The target was a putative ribonucleotide reductase from Carnobacteriaceae: MANKINIIYISLNGNTKYFVECLSEYIEATKDIVVELLNIKDLKGETFPVDEPFVSFLPTYLNGGNGIHTGDKEVLTTRLGDFIVSNANFKFCYGIVGSGNRNFNNQFCLSAKQYAERFGFPLIDVFELRGTQSDVERIANLIINHHEEFLNEL

The starting design was a 68-residue minibinder: QEIFKLRITTKELKKMSAKELRDLIKRVPGQDIIVQDINDGLDKEDLIELLRQISENVTSENVELIIN

Here is the predicted structure of the unmutated complex.
């Protein structure tokens, strides 16, 4: 039961894909845990019930904005939210990790924060672009802890 | 101030290269969704979808982008 982590994410330019692959490799190499990755983009808009705990990763694509007072509408990545809503999948999502570009100031990881508010799960952590090895190691530990907490509360 | 008017079909957009699609996106005036991240990593499906979302949000009299 605690030996599997499901990561359901969306990746457009490959940054998030790169990060979750590094994350998966790190977790499988250092823990007795199998990681399964699903890029929602590969589903072409289809949805299905997950029925197992999962964590999501969301890069930040917003309409407009100078990073100060404008541009707060998610674009391109809305299919992840659609998947999380579908089939009551939100009941199994224990958190979200955001990524973005700090040059966009207040817009940095704003869509992930919006998901956390919308669905009632935590924003677990953030990273820039495709992340660093330090980000991989930090976020791996956080995800494992959140997964354990989620399982204990069922 | 720039005038931009284009009517184009999805089929026509699919025939364009990724470079042509990126160049088209750059020609649309006043669009700051030239994306918080590097859009040169987006594939054609994403670039076409970005153009559709730009088309839906155009508010300037000088800009008309219609995608069928």
């Amino acid at each position: 039961m605690a030996n599997k982590i499901n990561i359901i994410y969306i990746s457009l330019n490959g940054n998030t894909k790169y990060f979750v692959e590094c994350l998966s490799e790190y977790i499988e190499a250092t823990k007795d845990i199998v990681v399964e990755l699903l890029n929602i983009k590969d589903l072409k808009g289809e949805t299905f019930p997950v029925d197992e705990p999962f964590v999501s990763f969301l890069p930040t694509y917003l309409n407009g904005g100078n990073g100060i007072h404008t541009g707060d509408k998610e674009v391109l990545t809305t299919r992840l939210g659609d998947f999380i809503v579908s089939n009551a999948n939100f009941k199994f999502c224990y958190g979200i990790v955001g990524s973005g570009n700090r040059n966009f100031n207040n817009q940095f990881c704003l869509s992930a924060k919006q998901y956390a508010e919308r669905f009632g799960f935590p924003l677990i952590d953030v990273f820039e672009l495709r992340g660093t090895q330090s980000d991989v190691e930090r976020i791996a530990n956080l995800i494992i802890n959140h997964h354990e907490e989620f399982l204990n509360e069922l | 101030q720039e005038i931009f008017k284009l009517r184009i079909t999805t089929k026509e957009l699919k025939k364009m290269s990724a470079k042509e699609l990126r160049d088209l996106i750059k020609r649309v005036p006043g669009q700051d969704i030239i994306v918080q991240d590097i859009n040169d990593g987006l594939d054609k499906e994403d670039l076409i979808e970005l153009l559709r979302q730009i088309s839906e949000n155009v508010t300037s009299e000088n800009v008309e982008l219609i995608i069928n």

The site lay around the target's strand from Pro59 to Asn63, bordered by loops bearing Asn13, Val75 and Phe104 and by the basic residues Lys41 and Lys44. All structures and binding outcomes described here were computed, not measured. The starting design, the first incumbent, could not be placed on the target with confidence.

Judged against that incumbent, glycine in place of Asp32 with valine in place of Ile33 conferred essentially no change in predicted binding. The binder still lacked a reliable pose, and neither mutation was kept.

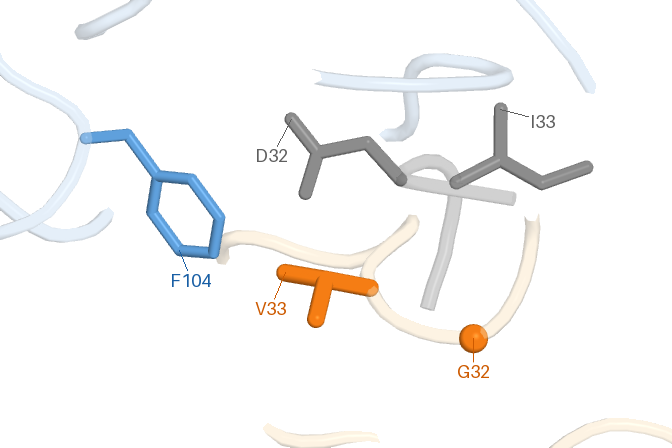
Glycine in place of Asp32 and valine in place of Ile33, with target Phe104 and the old binder laid onto the new pose (old side chains gray, new orange, target blue). The close-ups each come from a single predicted structure, whose polar contacts are dashed; the text counts only contacts that most of the models share.

The binder bearing asparagine in place of Asp32 was predicted to outperform the incumbent, and replaced it. A defined pose emerged, in which this loop residue lay against target Gly64 and hydrogen-bonded through its backbone to target Asn63 and Gly64. Exchanging a carboxylate for a neutral amide of similar size may have eased that approach.

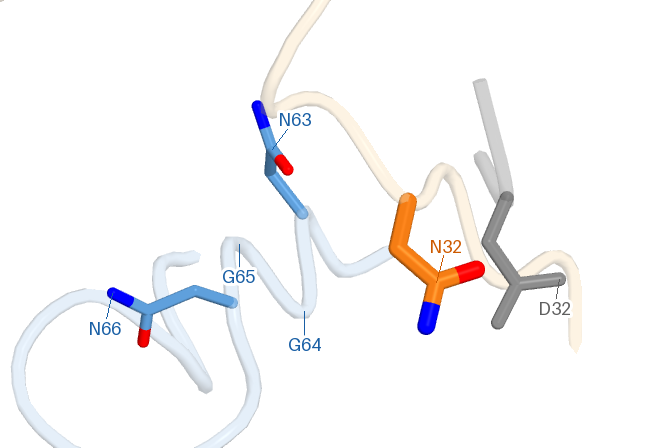
Asparagine in place of Asp32, with target Asn63, Gly64, Gly65 and Asn66.

With lysine in place of Asn32, the binder was expected to grip about as tightly as the incumbent. The backbone bonds persisted and lysine reached the backbone of target Gly65, while binder Asp37 lost its bond to target Asn13. Asparagine stayed.

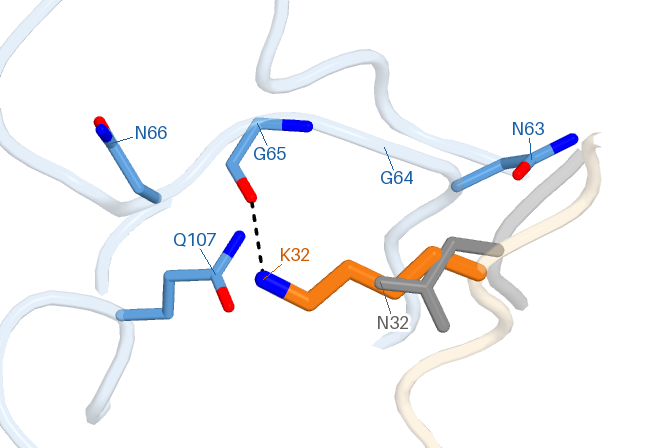
Lysine in place of Asn32, with target Asn63 to Asn66 and Gln107.

For glycine in place of Asn39, the computed binding outlook was positive, and the mutation was kept. Asparagine had made no lasting contact, and glycine only grazed target Asn13 and Asn15. Nearby, however, binder Asp37 traded its side-chain bond to target Asn13 for a backbone bond and settled against target Pro59, while the backbone of binder Ile38 engaged target Asn15. Glycine's conformational freedom probably let the loop fit better.

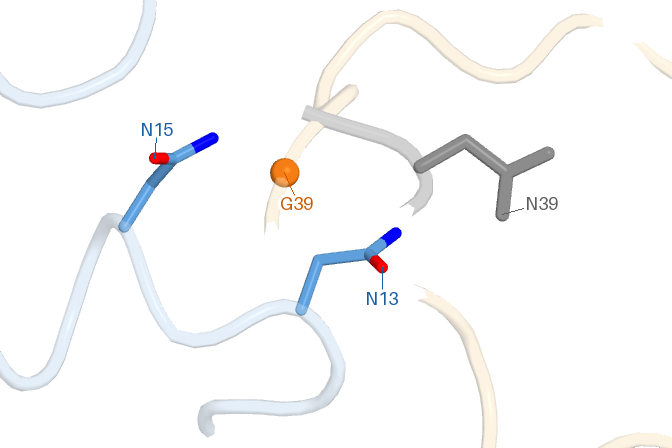
Glycine in place of Asn39, with target Asn13 and Asn15 and the old binder laid onto the new pose.

Compared with the incumbent, threonine in place of Gln31 diminished predicted binding and was discarded. Glutamine had hydrogen-bonded from its loop to target Asn63, which the shorter threonine scarcely reached.

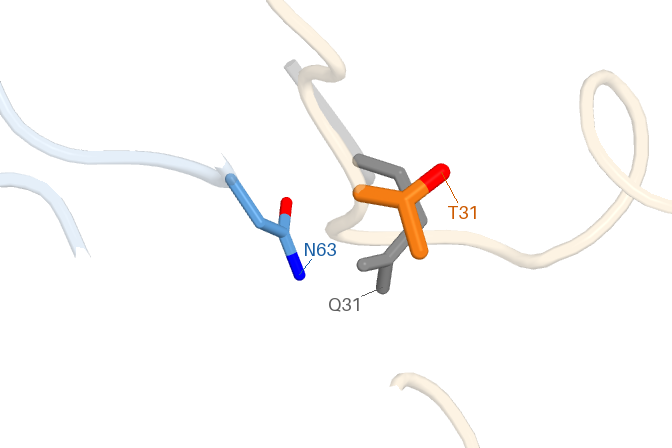
Threonine in place of Gln31, with target Asn63.

The binder carrying methionine in place of Asp46 underperformed the incumbent in the prediction. Methionine rested on target Leu12, but this third-helix position lost its salt bridge to target Lys41, and the bridge from binder Glu45 to target Lys44 went too. Nonpolar contact apparently could not repay the lost charge pairing, and aspartate remained.

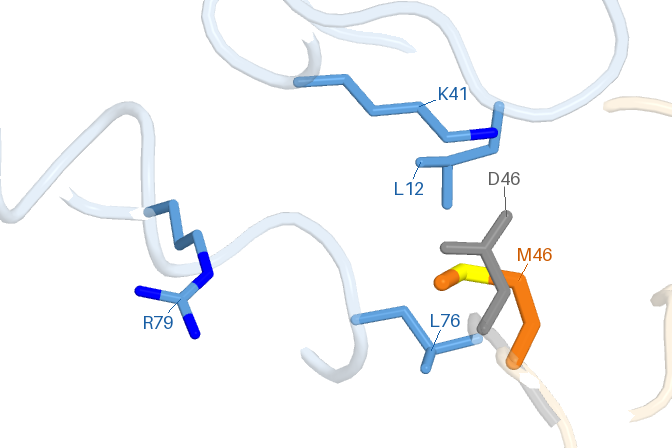
Methionine in place of Asp46, with target Leu12, Lys41, Leu76 and Arg79.

With methionine in place of Ile33 and tyrosine in place of Leu50, the modelled grip was far looser, and both were rejected. Strand position 33 shifted from target Asn63 to Val75 and Leu76, the patch that binder Leu50 had covered from its helix, while tyrosine met only Val75. The new side chains may have crowded each other, though their effects could not be separated.

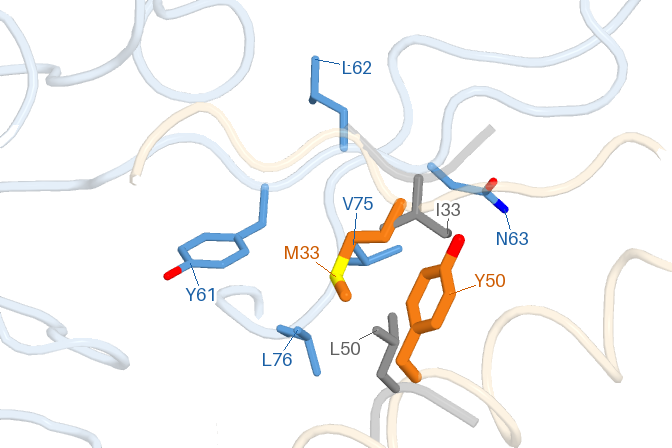
Methionine in place of Ile33 and tyrosine in place of Leu50, with target Asn63, Val75 and Leu76.

The predicted outlook for isoleucine in place of Leu42 with leucine in place of Asp46 was strongly negative. Loop position 42 held on to target Tyr61 but let go of Leu12 and Asn13. Leucine at 46 could not pair with target Lys41, and the salt bridges of binder Asp43 and Glu45 also vanished. The incumbent stood.

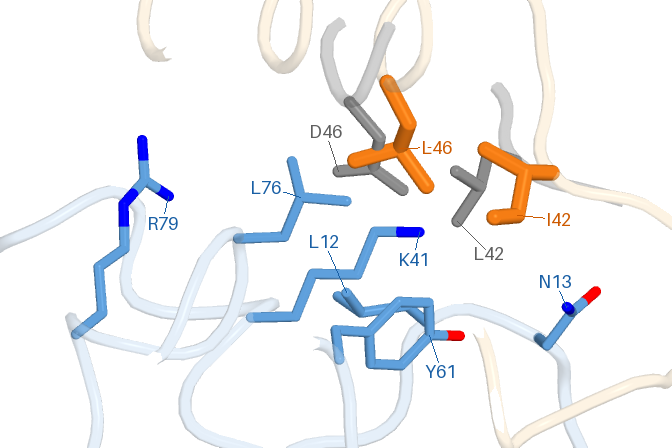
Isoleucine in place of Leu42 and leucine in place of Asp46, with target Leu12, Asn13, Lys41 and Tyr61.

Against the same incumbent, leucine in place of Glu45 with aspartate in place of Asn57 greatly diminished predicted binding. The original helix residues had made a salt bridge to target Lys44 and a hydrogen bond to target Lys73, respectively. The variant had no dependable pose and was dropped, with neither mutation singled out as the cause.

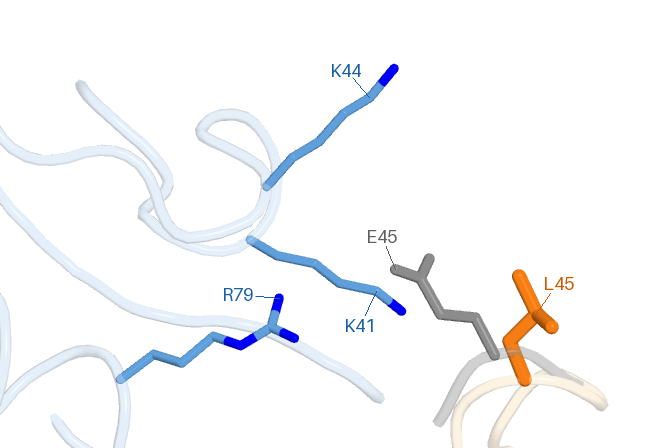
Leucine in place of Glu45, with target Lys41, Lys44 and Arg79.

The binder bearing tyrosine in place of Gln36 was predicted to fall far short of the incumbent. This loop glutamine had paired its backbone with that of target Thr60, while its amide bonded to the target backbone at Asn101, Gln107 and Cys109. Tyrosine instead engaged target Pro59, Ser99 and Gly100, and neighbouring binder Asp37 lost contacts. The ring presumably could not fit where the amide had, and glutamine was retained.

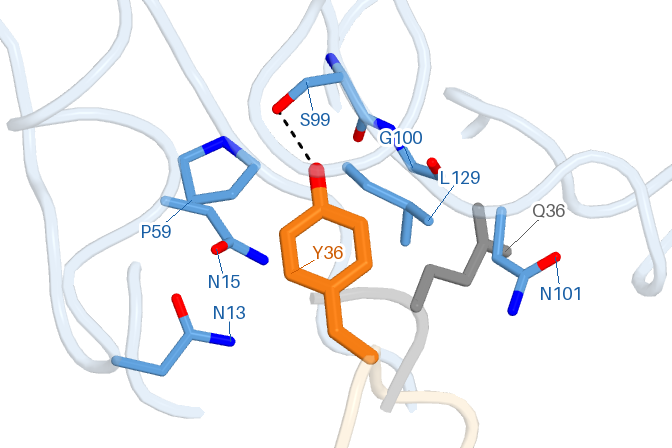
Tyrosine in place of Gln36, with target Pro59, Ser99, Gly100 and Asn101.

Once tyrosine stood in place of Asn32, the expected grip was far weaker, and the mutation was set aside. The pose that had joined this residue to target Asn63 and Gly64 became uncertain. Since lysine had been tolerated, rigid bulk seemed a likelier fault than length.

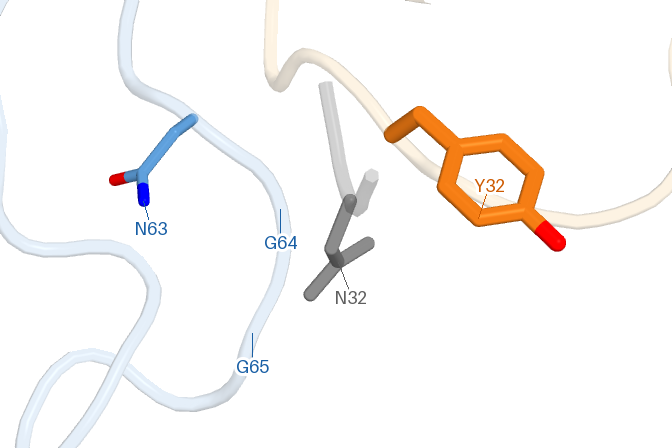
Tyrosine in place of Asn32, with target Asn63, Gly64 and Gly65.

For lysine in place of Ala18 with glycine in place of Ile38, the computed outlook was favorable, and both entered the incumbent. Position 18, in the second helix, had no persistent target contact before or after. The backbone at 38 switched from target Asn15 to Asn13, while binder Gly41 and Leu42 lost their bonds to that asparagine and binder Glu45 lost its salt bridge. These contacts did not explain the gain.

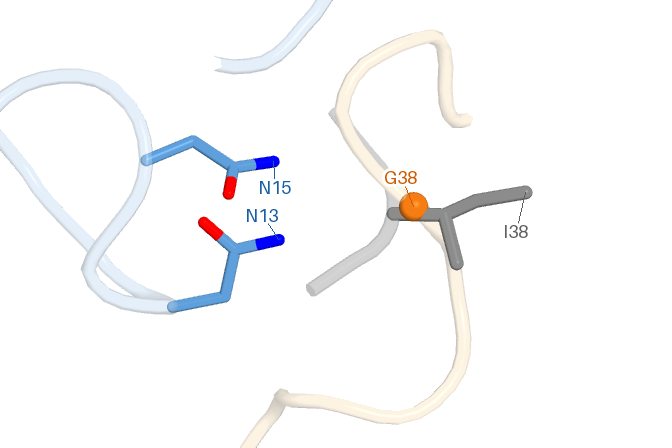
Glycine in place of Ile38, with target Asn13 and Asn15.

Judged against the new incumbent, threonine in place of Gln31 with lysine in place of Asn32 reduced predicted binding, and the pair was not kept. Lysine preserved the backbone bonds at 32, but threonine again forfeited the bond to target Asn63. The earlier single-mutation trials pointed to threonine as the liability.

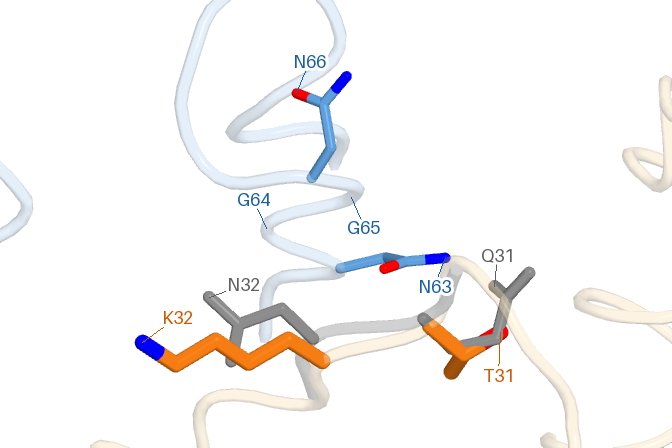
Threonine in place of Gln31 and lysine in place of Asn32, with target Asn63 to Asn66.

The binder with asparagine in place of Gln36 performed far below the incumbent in the prediction and was discarded. Asparagine still touched target Thr60 and Phe104 but made none of glutamine's hydrogen bonds. The same amide, on a side chain one methylene shorter, apparently could not reach its partners.

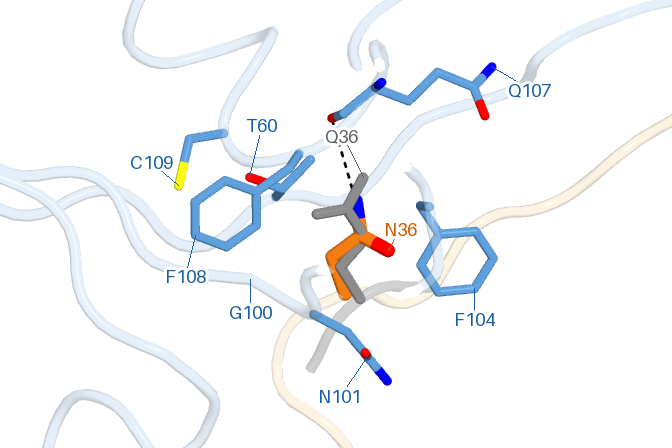
Asparagine in place of Gln36, with target Thr60, Asn101, Phe104, Gln107 and Cys109.

With lysine in place of Asn32 and methionine in place of both Val35 and Asn57, the binder was predicted to grip far more tightly, and became the incumbent. Lysine added a bond to the backbone of target Gly65, and strand position 35 stayed against target Tyr61. Binder Met57 gave up a hydrogen bond to target Lys73 but lay across Asn63, Lys73 and Val75. Elsewhere, the backbones of binder Gly38 and Gly41 gained bonds to target Tyr61 and Asn13, respectively. Lysine alone had earlier been neutral, so better packing by the long, flexible methionines was a plausible cause, although neither was tested separately.

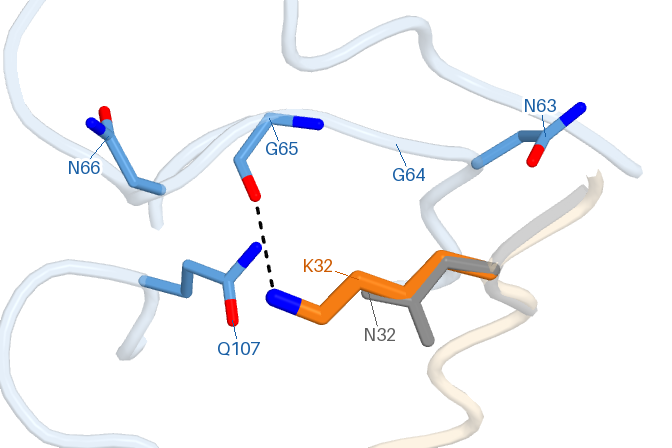
Lysine in place of Asn32, with target Asn63, Gly64, Gly65 and Gln107.

For threonine in place of Gln31 with serine in place of both Gln36 and Gly39, the predicted outlook was strongly negative, and none was adopted. Threonine touched target Asn63 without bonding to it. Binder Ser36 kept the backbone pairing with target Thr60 but lost the bonds to Asn101, Gln107 and Cys109, and binder Ser39 made no stable contact. Any of these changes could have contributed.

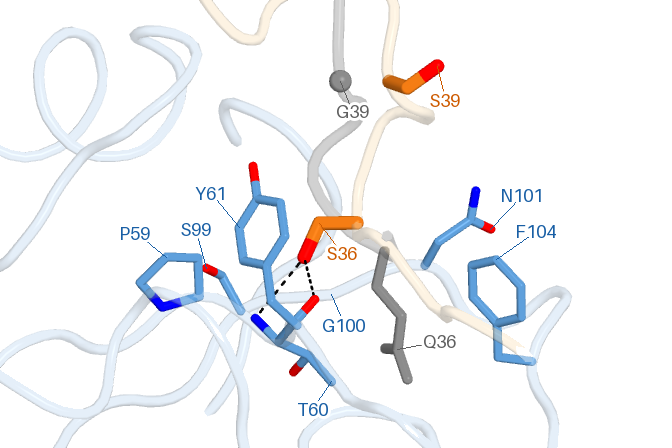
Serine in place of Gln36 and Gly39, with target Thr60, Gly100, Asn101 and Phe104.

The best design came from the fifteenth trial, with a confident interface and far better predicted binding than the start. It carried the new residues Lys18, Lys32, Met35, Gly38, Gly39 and Met57: QEIFKLRITTKELKKMSKKELRDLIKRVPGQKIIMQDGGDGLDKEDLIELLRQISEMVTSENVELIIN

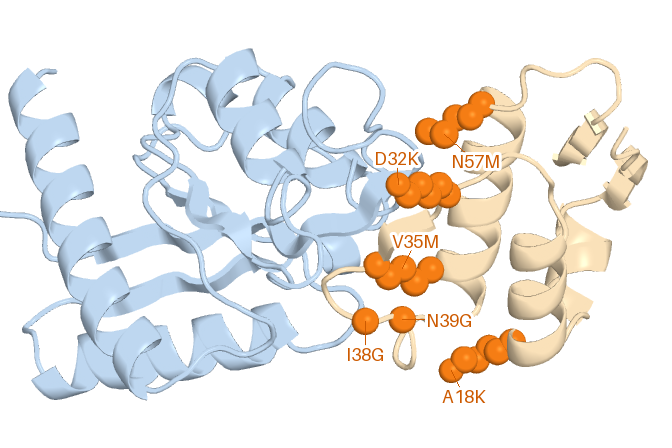
The final complex, with the target pale blue, the binder pale orange and side chains that differ from the start as orange spheres.

The predictions favored a binder whose residues 32, 34 and 36 paired backbone to backbone with target Gly64, Leu62 and Thr60. Glutamine was preferred at binder positions 31 and, above all, 36, apparently for its reach to hydrogen-bonding partners. Asparagine or lysine suited position 32, and glycine suited 39, with another accepted at 38.

Around this segment, the favored design set nonpolar side chains against the target: Ile33 on Asn63, Ile34 on Phe104, Met35 on Tyr61, Leu42 on Leu12, and Leu50 and Met57 around Val75. Binder Asp37 and Gln53 bonded to target Asn15 and Thr78, and acidic residues at 43, 45 and 46 met target Lys41 and Lys44. The predictions disfavored shortening either glutamine, placing tyrosine at 32 or 36, and making position 46 nonpolar. Tyrosine at 50 and leucine at 45 were also suspect, though each was tried only alongside another mutation.